Side-chain replacements in a nanobody directed at a bacterial response regulator

Target, a response regulator transcription factor from the Terrabacteria group, possibly a single domain of it: MAAGEAVYGPHVARRLKAFFTAGAGMAAKPFPELSDGEREVLRLVAAGLGNQAIAQRLHLSEKTVRNRVSTIFTKLDVANRAEAIVKARQGGLN

Starting nanobody (VHH): DVQLVESGGGLVQPGGSLRLSCAASESIASLDQIAWYRQGPGEQRELVAVITSGGSTGYADSVKGRFTISRDNAKNMVYLLMSNLRPEDTAVYYCNRDPNSPWGQGTQVTVSS

In silico complex, binder last:
Amino acid sequence: MAAGEAVYGPHVARRLKAFFTAGAGMAAKPFPELSDGEREVLRLVAAGLGNQAIAQRLHLSEKTVRNRVSTIFTKLDVANRAEAIVKARQGGLN
Amino acid sequence: DVQLVESGGGLVQPGGSLRLSCAASESIASLDQIAWYRQGPGEQRELVAVITSGGSTGYADSVKGRFTISRDNAKNMVYLLMSNLRPEDTAVYYCNRDPNSPWGQGTQVTVSS
Repeated sequence: MAAGEAVYGPHVARRLKAFFTAGAGMAAKPFPELSDGEREVLRLVAAGLGNQAIAQRLHLSEKTVRNRVSTIFTKLDVANRAEAIVKARQGGLN
Repeated sequence: DVQLVESGGGLVQPGGSLRLSCAASESIASLDQIAWYRQGPGEQRELVAVITSGGSTGYADSVKGRFTISRDNAKNMVYLLMSNLRPEDTAVYYCNRDPNSPWGQGTQVTVSS
């Protein structure tokens, strides 16, 4: 059986901490470990956009988007795009 | 506008298996993702599994190791193979490309001892 923190999991615990400890006067952000740019990329991934479409939307190169997607996977401890999508939708990133 | 139609649900005993089908009205090769969702009695609809155009798959923790999502681009089909079914898997199952697209009627899965 996992430790007591496993009741919420690291992802859920980080979300709860963000809700309670985010800077005064700011709404908590889902996935506080991500930068704003990374969170926006994740939102578009979860919305069903491929890297080319994300690059066009954000006025970035596909290489830059691919690199950000890779960083997102590392920060979220996911192995692939589909797992990132699952985490994003479970974490409330619409 | 792509339409997705679910089928393959039914009544099954605990520990049993079912394969759900998601038939698309247009080519699925251009869709970046397709996912299965489910909604149990009195519950909110929840994500179950995702498959991307690149073939990567992801699963909700509650079904990991028991369910397998797959796609057949030539047939415009996405499948959900459900194994070792439990009573808590009882739900209406839906496939959709994203949560803002129109939902189909779904297919009922009932796991009953």

The site comprises the target's helical residues V45, A46, A47, A82, E83, I85, V86, R89 and Q90 and its loop residues G48, L49, G50 and N80. The starting binder meets it through CDR1, CDR2, CDR3 and the framework residues Y37 and L47. Numbering is sequential along each chain, without an antibody scheme. All structures and outcomes are computed, and none has been checked by experiment. Each design alters the binder and is compared with the parent, the best design up to that point.

The first design changes T to E at position 52 and T to S at 57 in CDR2, and P to D at 99 in CDR3. It ranks worse, with no reliable model of the complex. In the parent, T52 rests against target R81 and A82, P99 lies against target R89, and T57 is peripheral. Burying new charges may be costly, but the three effects cannot be separated.

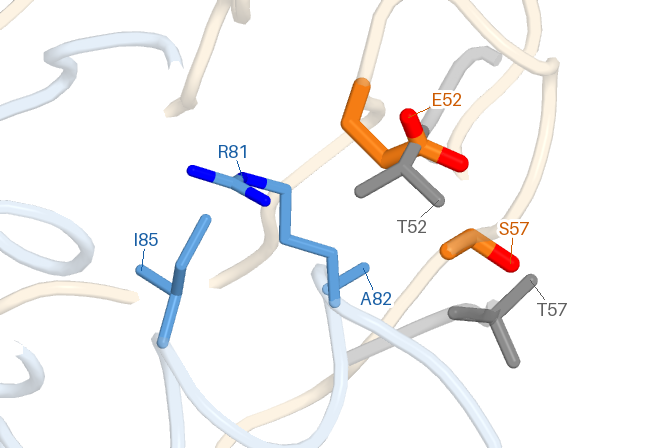
T to E at 52 and T to S at 57 near target R81, A82 and I85, with old side chains gray, new ones orange and target residues blue. Only one of the repeated predictions is pictured each time, with dashes for its possible hydrogen bonds; the text counts only contacts that most of the models share.

Replacing T with S at position 52, G with A at 58 and D with N at 98 is predicted to impair binding severely. No dependable pose emerges. Binder G58 and D98 only graze the target, whereas serine removes a methyl group from a residue packed against target R81 and A82. That loss is a possible cause, though it is not tested alone.

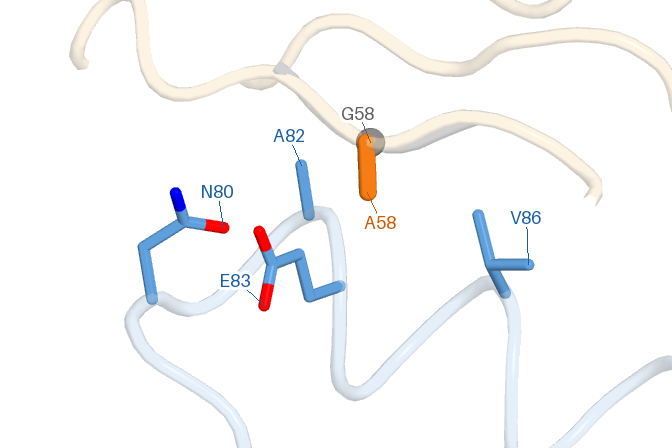
G to A at 58, overlaid on the parent's pose, with target N80, A82, E83 and V86.

With D to E at position 32 in CDR1, predicted binding is stronger. The aspartate contacts target L49 and G50 and hydrogen bonds to the G50 backbone. The glutamate gives up that bond and lies along target G48 and G50. Its extra methylene may fit better against this glycine-rich loop. This design becomes the parent.

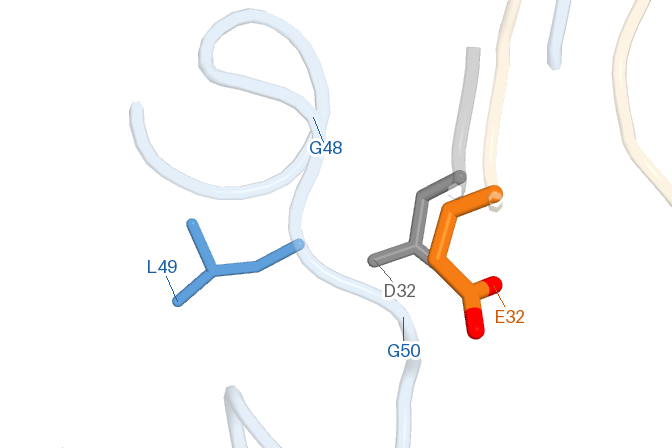
D to E at 32 beside target G48, L49 and G50.

T to E at position 57 is computed to be unfavorable. The threonine sits at the fringe of target N80, A82 and E83. With glutamate, the binder adopts a different pose, in which residue 57 makes a backbone hydrogen bond to target Q90. Repulsion from target E83 could explain the move.

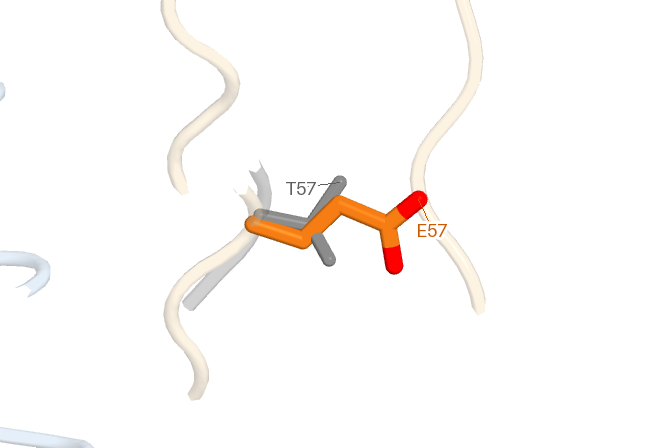
T to E at 57, with the old binder overlaid on the new pose and no target residue near enough to draw.

A design combining S to D at position 56, G to A at 58 and D to G at 98 ranks better. Binder A58 now packs against target A82, E83 and V86, which glycine only brushed, so a methyl group plausibly fills a small gap. D56 keeps the contact with target N80 but loses serine's hydrogen bond to the A82 backbone. Position 98 remains marginal to target A47. No single replacement can be credited, and all three pass into the new parent.

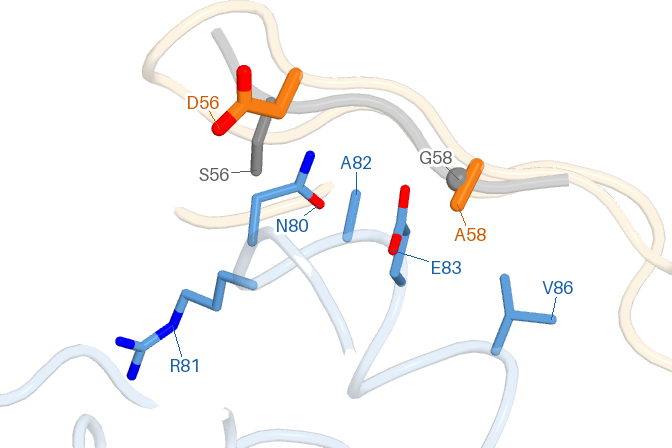
G to A at 58 and S to D at 56, with target N80, R81, A82, E83 and V86.

Predicted binding is much weaker with D to T at position 56, Y to W at 59 and P to I at 99. Binder T56 restores the hydrogen bond to the target A82 backbone. I99 retains proline's contacts with target A47 and R89 and adds a main-chain hydrogen bond with A47, while W59, like tyrosine, only skims target V86. These contacts do not explain the decline, and they show that extra hydrogen bonds need not improve a design.

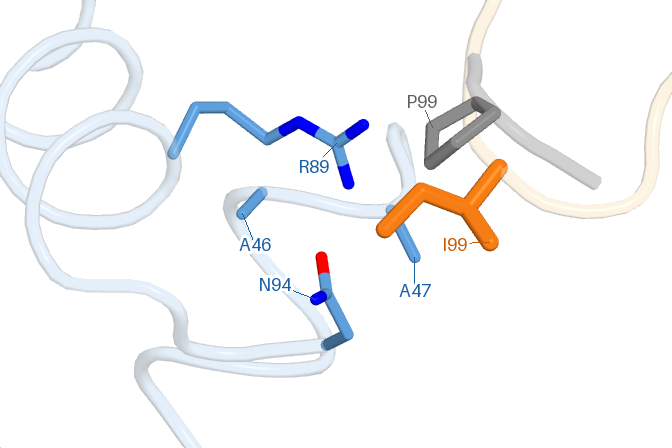
P to I at 99 near target A46, A47, R89 and N94.

R to Q at position 97 in CDR3 leaves predicted binding essentially unchanged. Both residues make only glancing contact with target A47 and G48, which suggests that the positive charge contributes little. The parent keeps its arginine.

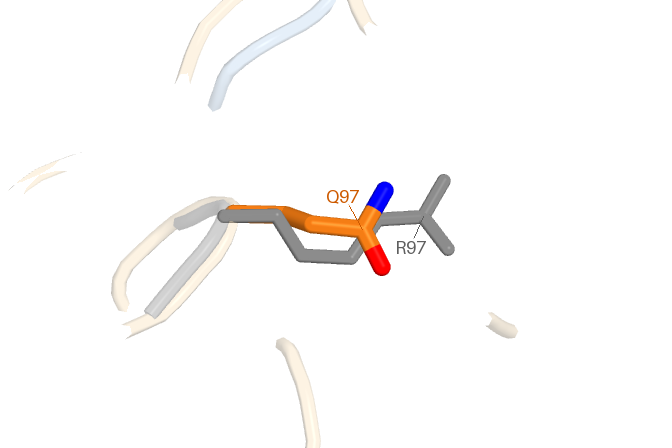
R to Q at 97, with no target residue near enough to draw.

D to P at position 56 ranks about level with the parent. Aspartate rests on target N80, while proline makes only light contact with N80 and A82. Neither the negative charge nor close packing appears essential here, and D56 stays.

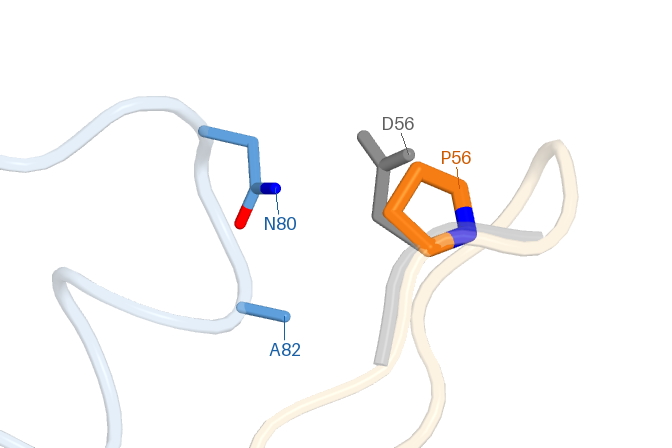
D to P at 56 beside target N80 and A82.

The pair A to L at position 58 and Y to N at 59 is computed to be strongly unfavorable. The model finds no convincing pose. Binder A58 already fits against target A82, E83 and V86, so leucine may be too large for the space. Y59 has little contact with target V86 to lose, although its role is not isolated.

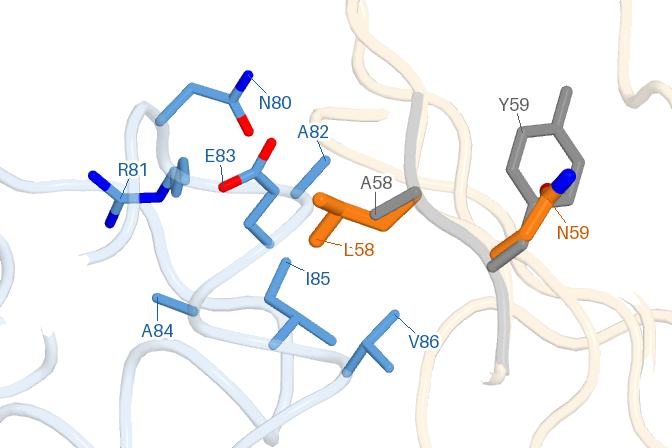
A to L at 58 and Y to N at 59, overlaid on the parent's pose, with target N80 and the stretch from R81 to V86.

D to M at position 56 is predicted to impair binding sharply, and the binder's placement becomes uncertain. Given that serine, aspartate and proline are all accommodated, the likely difficulty is fitting a long, nonpolar side chain beside the polar target N80.

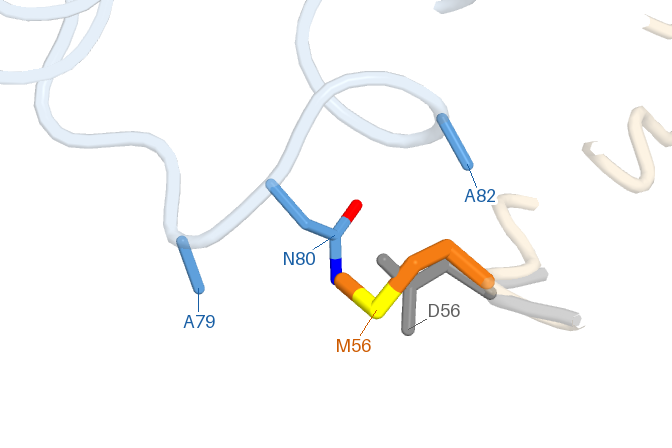
D to M at 56, overlaid on the parent's pose, with target A79, N80 and A82.

Another design carries I to L at position 34, D to N at 56 and A to G at 58, and its predicted binding is weaker. Neither residue at binder position 34 touches the target consistently, and N56 preserves the contact with target N80. The clearest change is at 58, where glycine only brushes target A82 and V86. This supports a role for the alanine methyl without proving it.

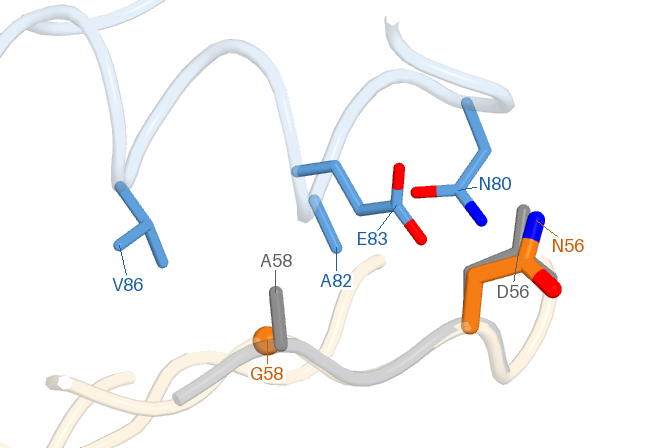
A to G at 58 and D to N at 56, with target N80, A82, E83 and V86.

V to F at position 50 in CDR2, together with R to K at 97 and P to L at 99, ranks far worse. No trustworthy complex is obtained. Binder V50 sits on the nonpolar target residues A82 and I85, where an aromatic ring may not fit. Removing the rigid proline from against target A47 and R89 could also contribute, while position 97 is peripheral.

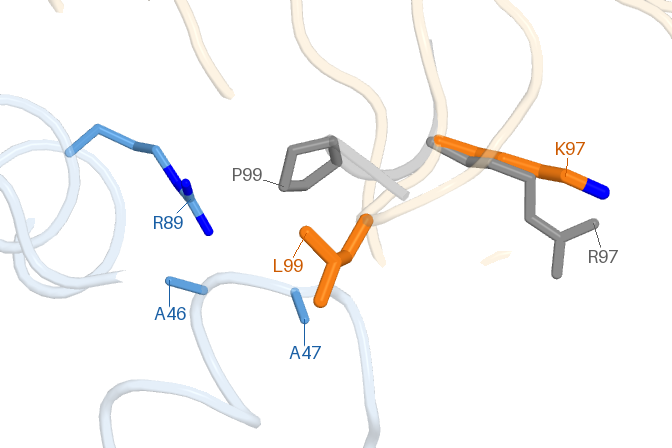
P to L at 99 and R to K at 97, overlaid on the parent's pose, with target A46, A47 and R89.

Predicted binding is far weaker after Q to K at position 33 in CDR1. The glutamine hydrogen bonds to the backbone of target V45 and nestles against target G48 and I85, whereas lysine yields no well-defined pose. A longer, charged side chain probably cannot reproduce the neutral amide's fit.

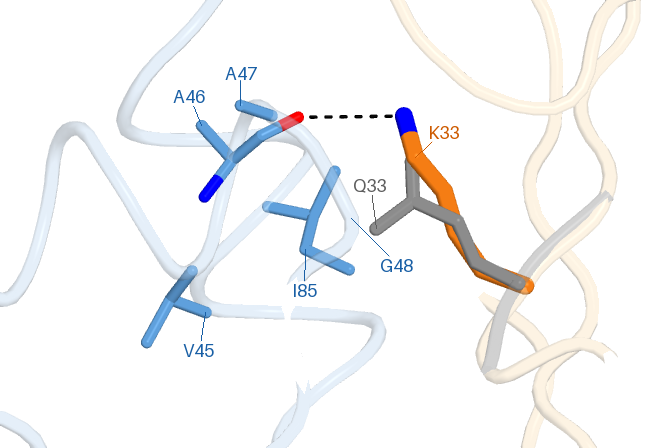
Q to K at 33 near target V45, A46, A47, G48 and I85.

T to K at position 52 with N to W at 100 in CDR3 is computed to be highly unfavorable. The complex cannot be modelled with confidence. Lysine would put a long, positive side chain near target R81, where threonine packs, and tryptophan adds bulk where asparagine scarcely reaches target A47. Either could be responsible.

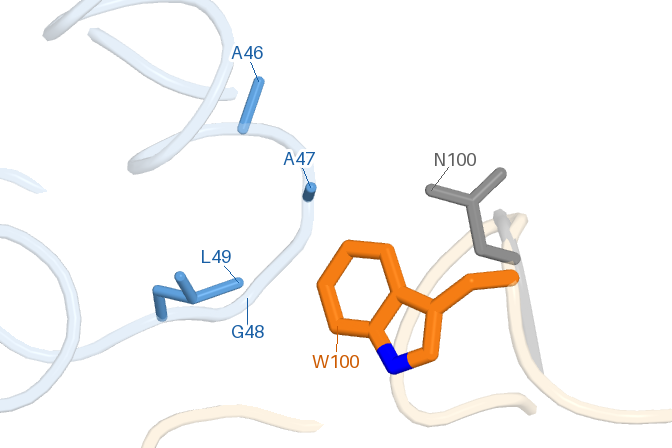
N to W at 100, overlaid on the parent's pose, with target A46, A47, G48 and L49.

On its own, T to M at position 52 ranks worse. Methionine keeps threonine's contacts with target R81 and A82 and extends to I85, but binder Q33 and V50 both lose their packing on I85. The longer side chain appears to gain its contact at its neighbors' expense.

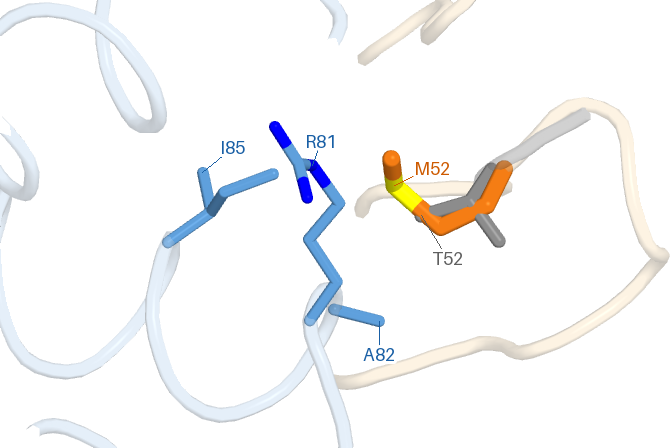
T to M at 52 against target R81, A82 and I85.

V to M at position 50 and T to W at 52 are together predicted to impair binding greatly, leaving no credible pose. Both enlarge compact residues that meet target A82, with V50 also on target I85 and T52 on R81. Crowding is the likely reason, in line with the result for methionine at 52.

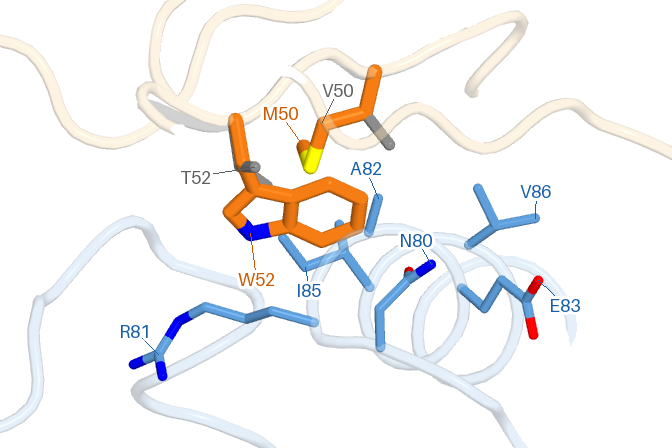
T to W at 52 and V to M at 50, overlaid on the parent's pose, with target N80, R81, A82, E83, I85 and V86.

Q to N at position 33 ranks far worse. Asparagine still touches target I85 but loses both the hydrogen bond to the V45 backbone and the contact with target G48. The amide is the same but one methylene shorter, so reach seems to matter as well as chemistry.

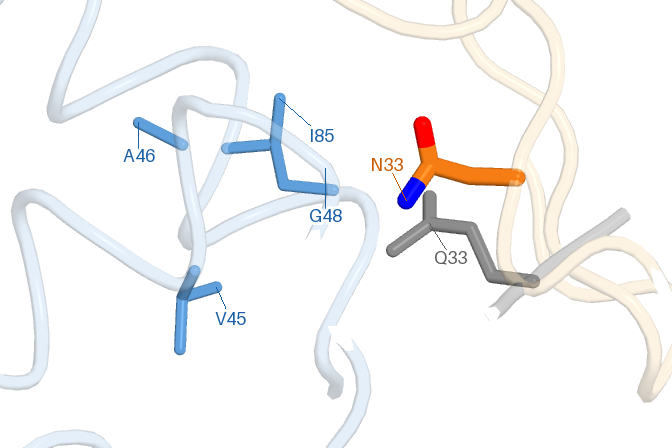
Q to N at 33 near target V45, A46, G48 and I85.

T to V at position 52 with Y to N at 59 is computed to be favorable. Valine keeps threonine's branched shape, trades its hydroxyl for a methyl and packs on target A82, no longer on R81. A nonpolar group may suit that alanine better. N59 remains marginal to target V86, and binder framework residue D61 gains a backbone hydrogen bond to target Q90. The two replacements share the credit and are both retained. Tolerance of N59 here also points to L58 as the problem in the earlier pair.

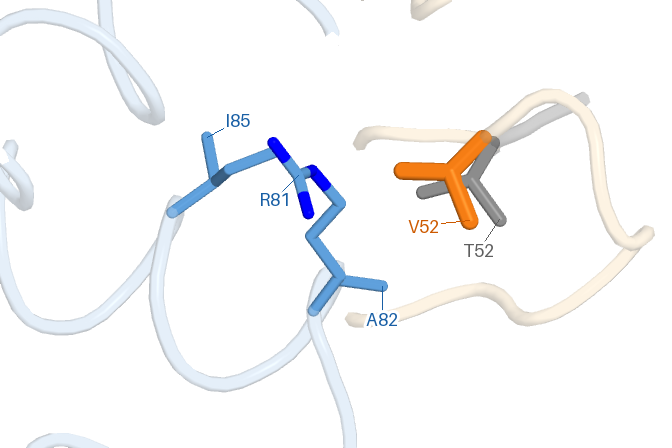
T to V at 52 near target R81, A82 and I85.

This design is the best overall and ranks far better than the start. It carries E32, V52, D56, A58, N59 and G98, and its interface is predicted with confidence.

Final nanobody: DVQLVESGGGLVQPGGSLRLSCAASESIASLEQIAWYRQGPGEQRELVAVIVSGGDTANADSVKGRFTISRDNAKNMVYLLMSNLRPEDTAVYYCNRGPNSPWGQGTQVTVSS

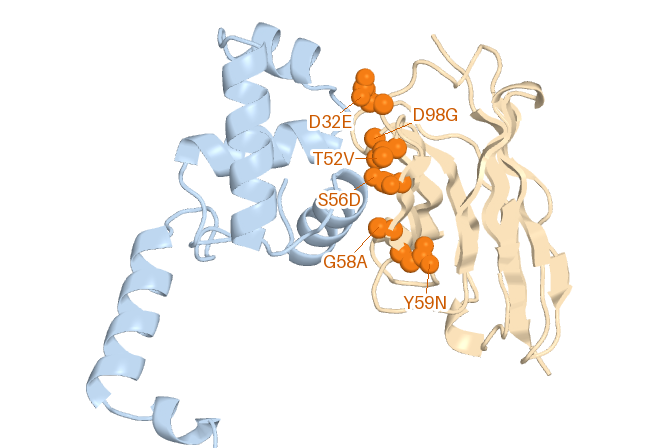
The final complex, with the target pale blue, the binder pale orange and side chains that differ from the start as orange spheres.

For this target, the predictions favor compact, nonpolar side chains against the helix bearing A82, I85 and V86. Binder V50 covers target A82 and I85, V52 meets A82, A58 fits against A82, E83 and V86, and framework L47 lies on V86 and R89. In CDR1, they favor glutamine at 33, to reach the target V45 backbone, and glutamate at 32, which in the final model lies along target L49 and G50. Binder position 56 accepts a short residue such as aspartate or proline near target N80, and D61 adds a backbone hydrogen bond to target Q90. P99, beside target A47, is worth keeping, although it is only ever replaced alongside other residues.

The predictions disfavor lysine or asparagine at binder position 33, methionine at 52 or 56, and glutamate at 57. Combined replacements also argue, less directly, against bulk at 50 and 58 and against charged or aromatic residues at 52. A close fit appears to count for more here than larger side chains or additional hydrogen bonds.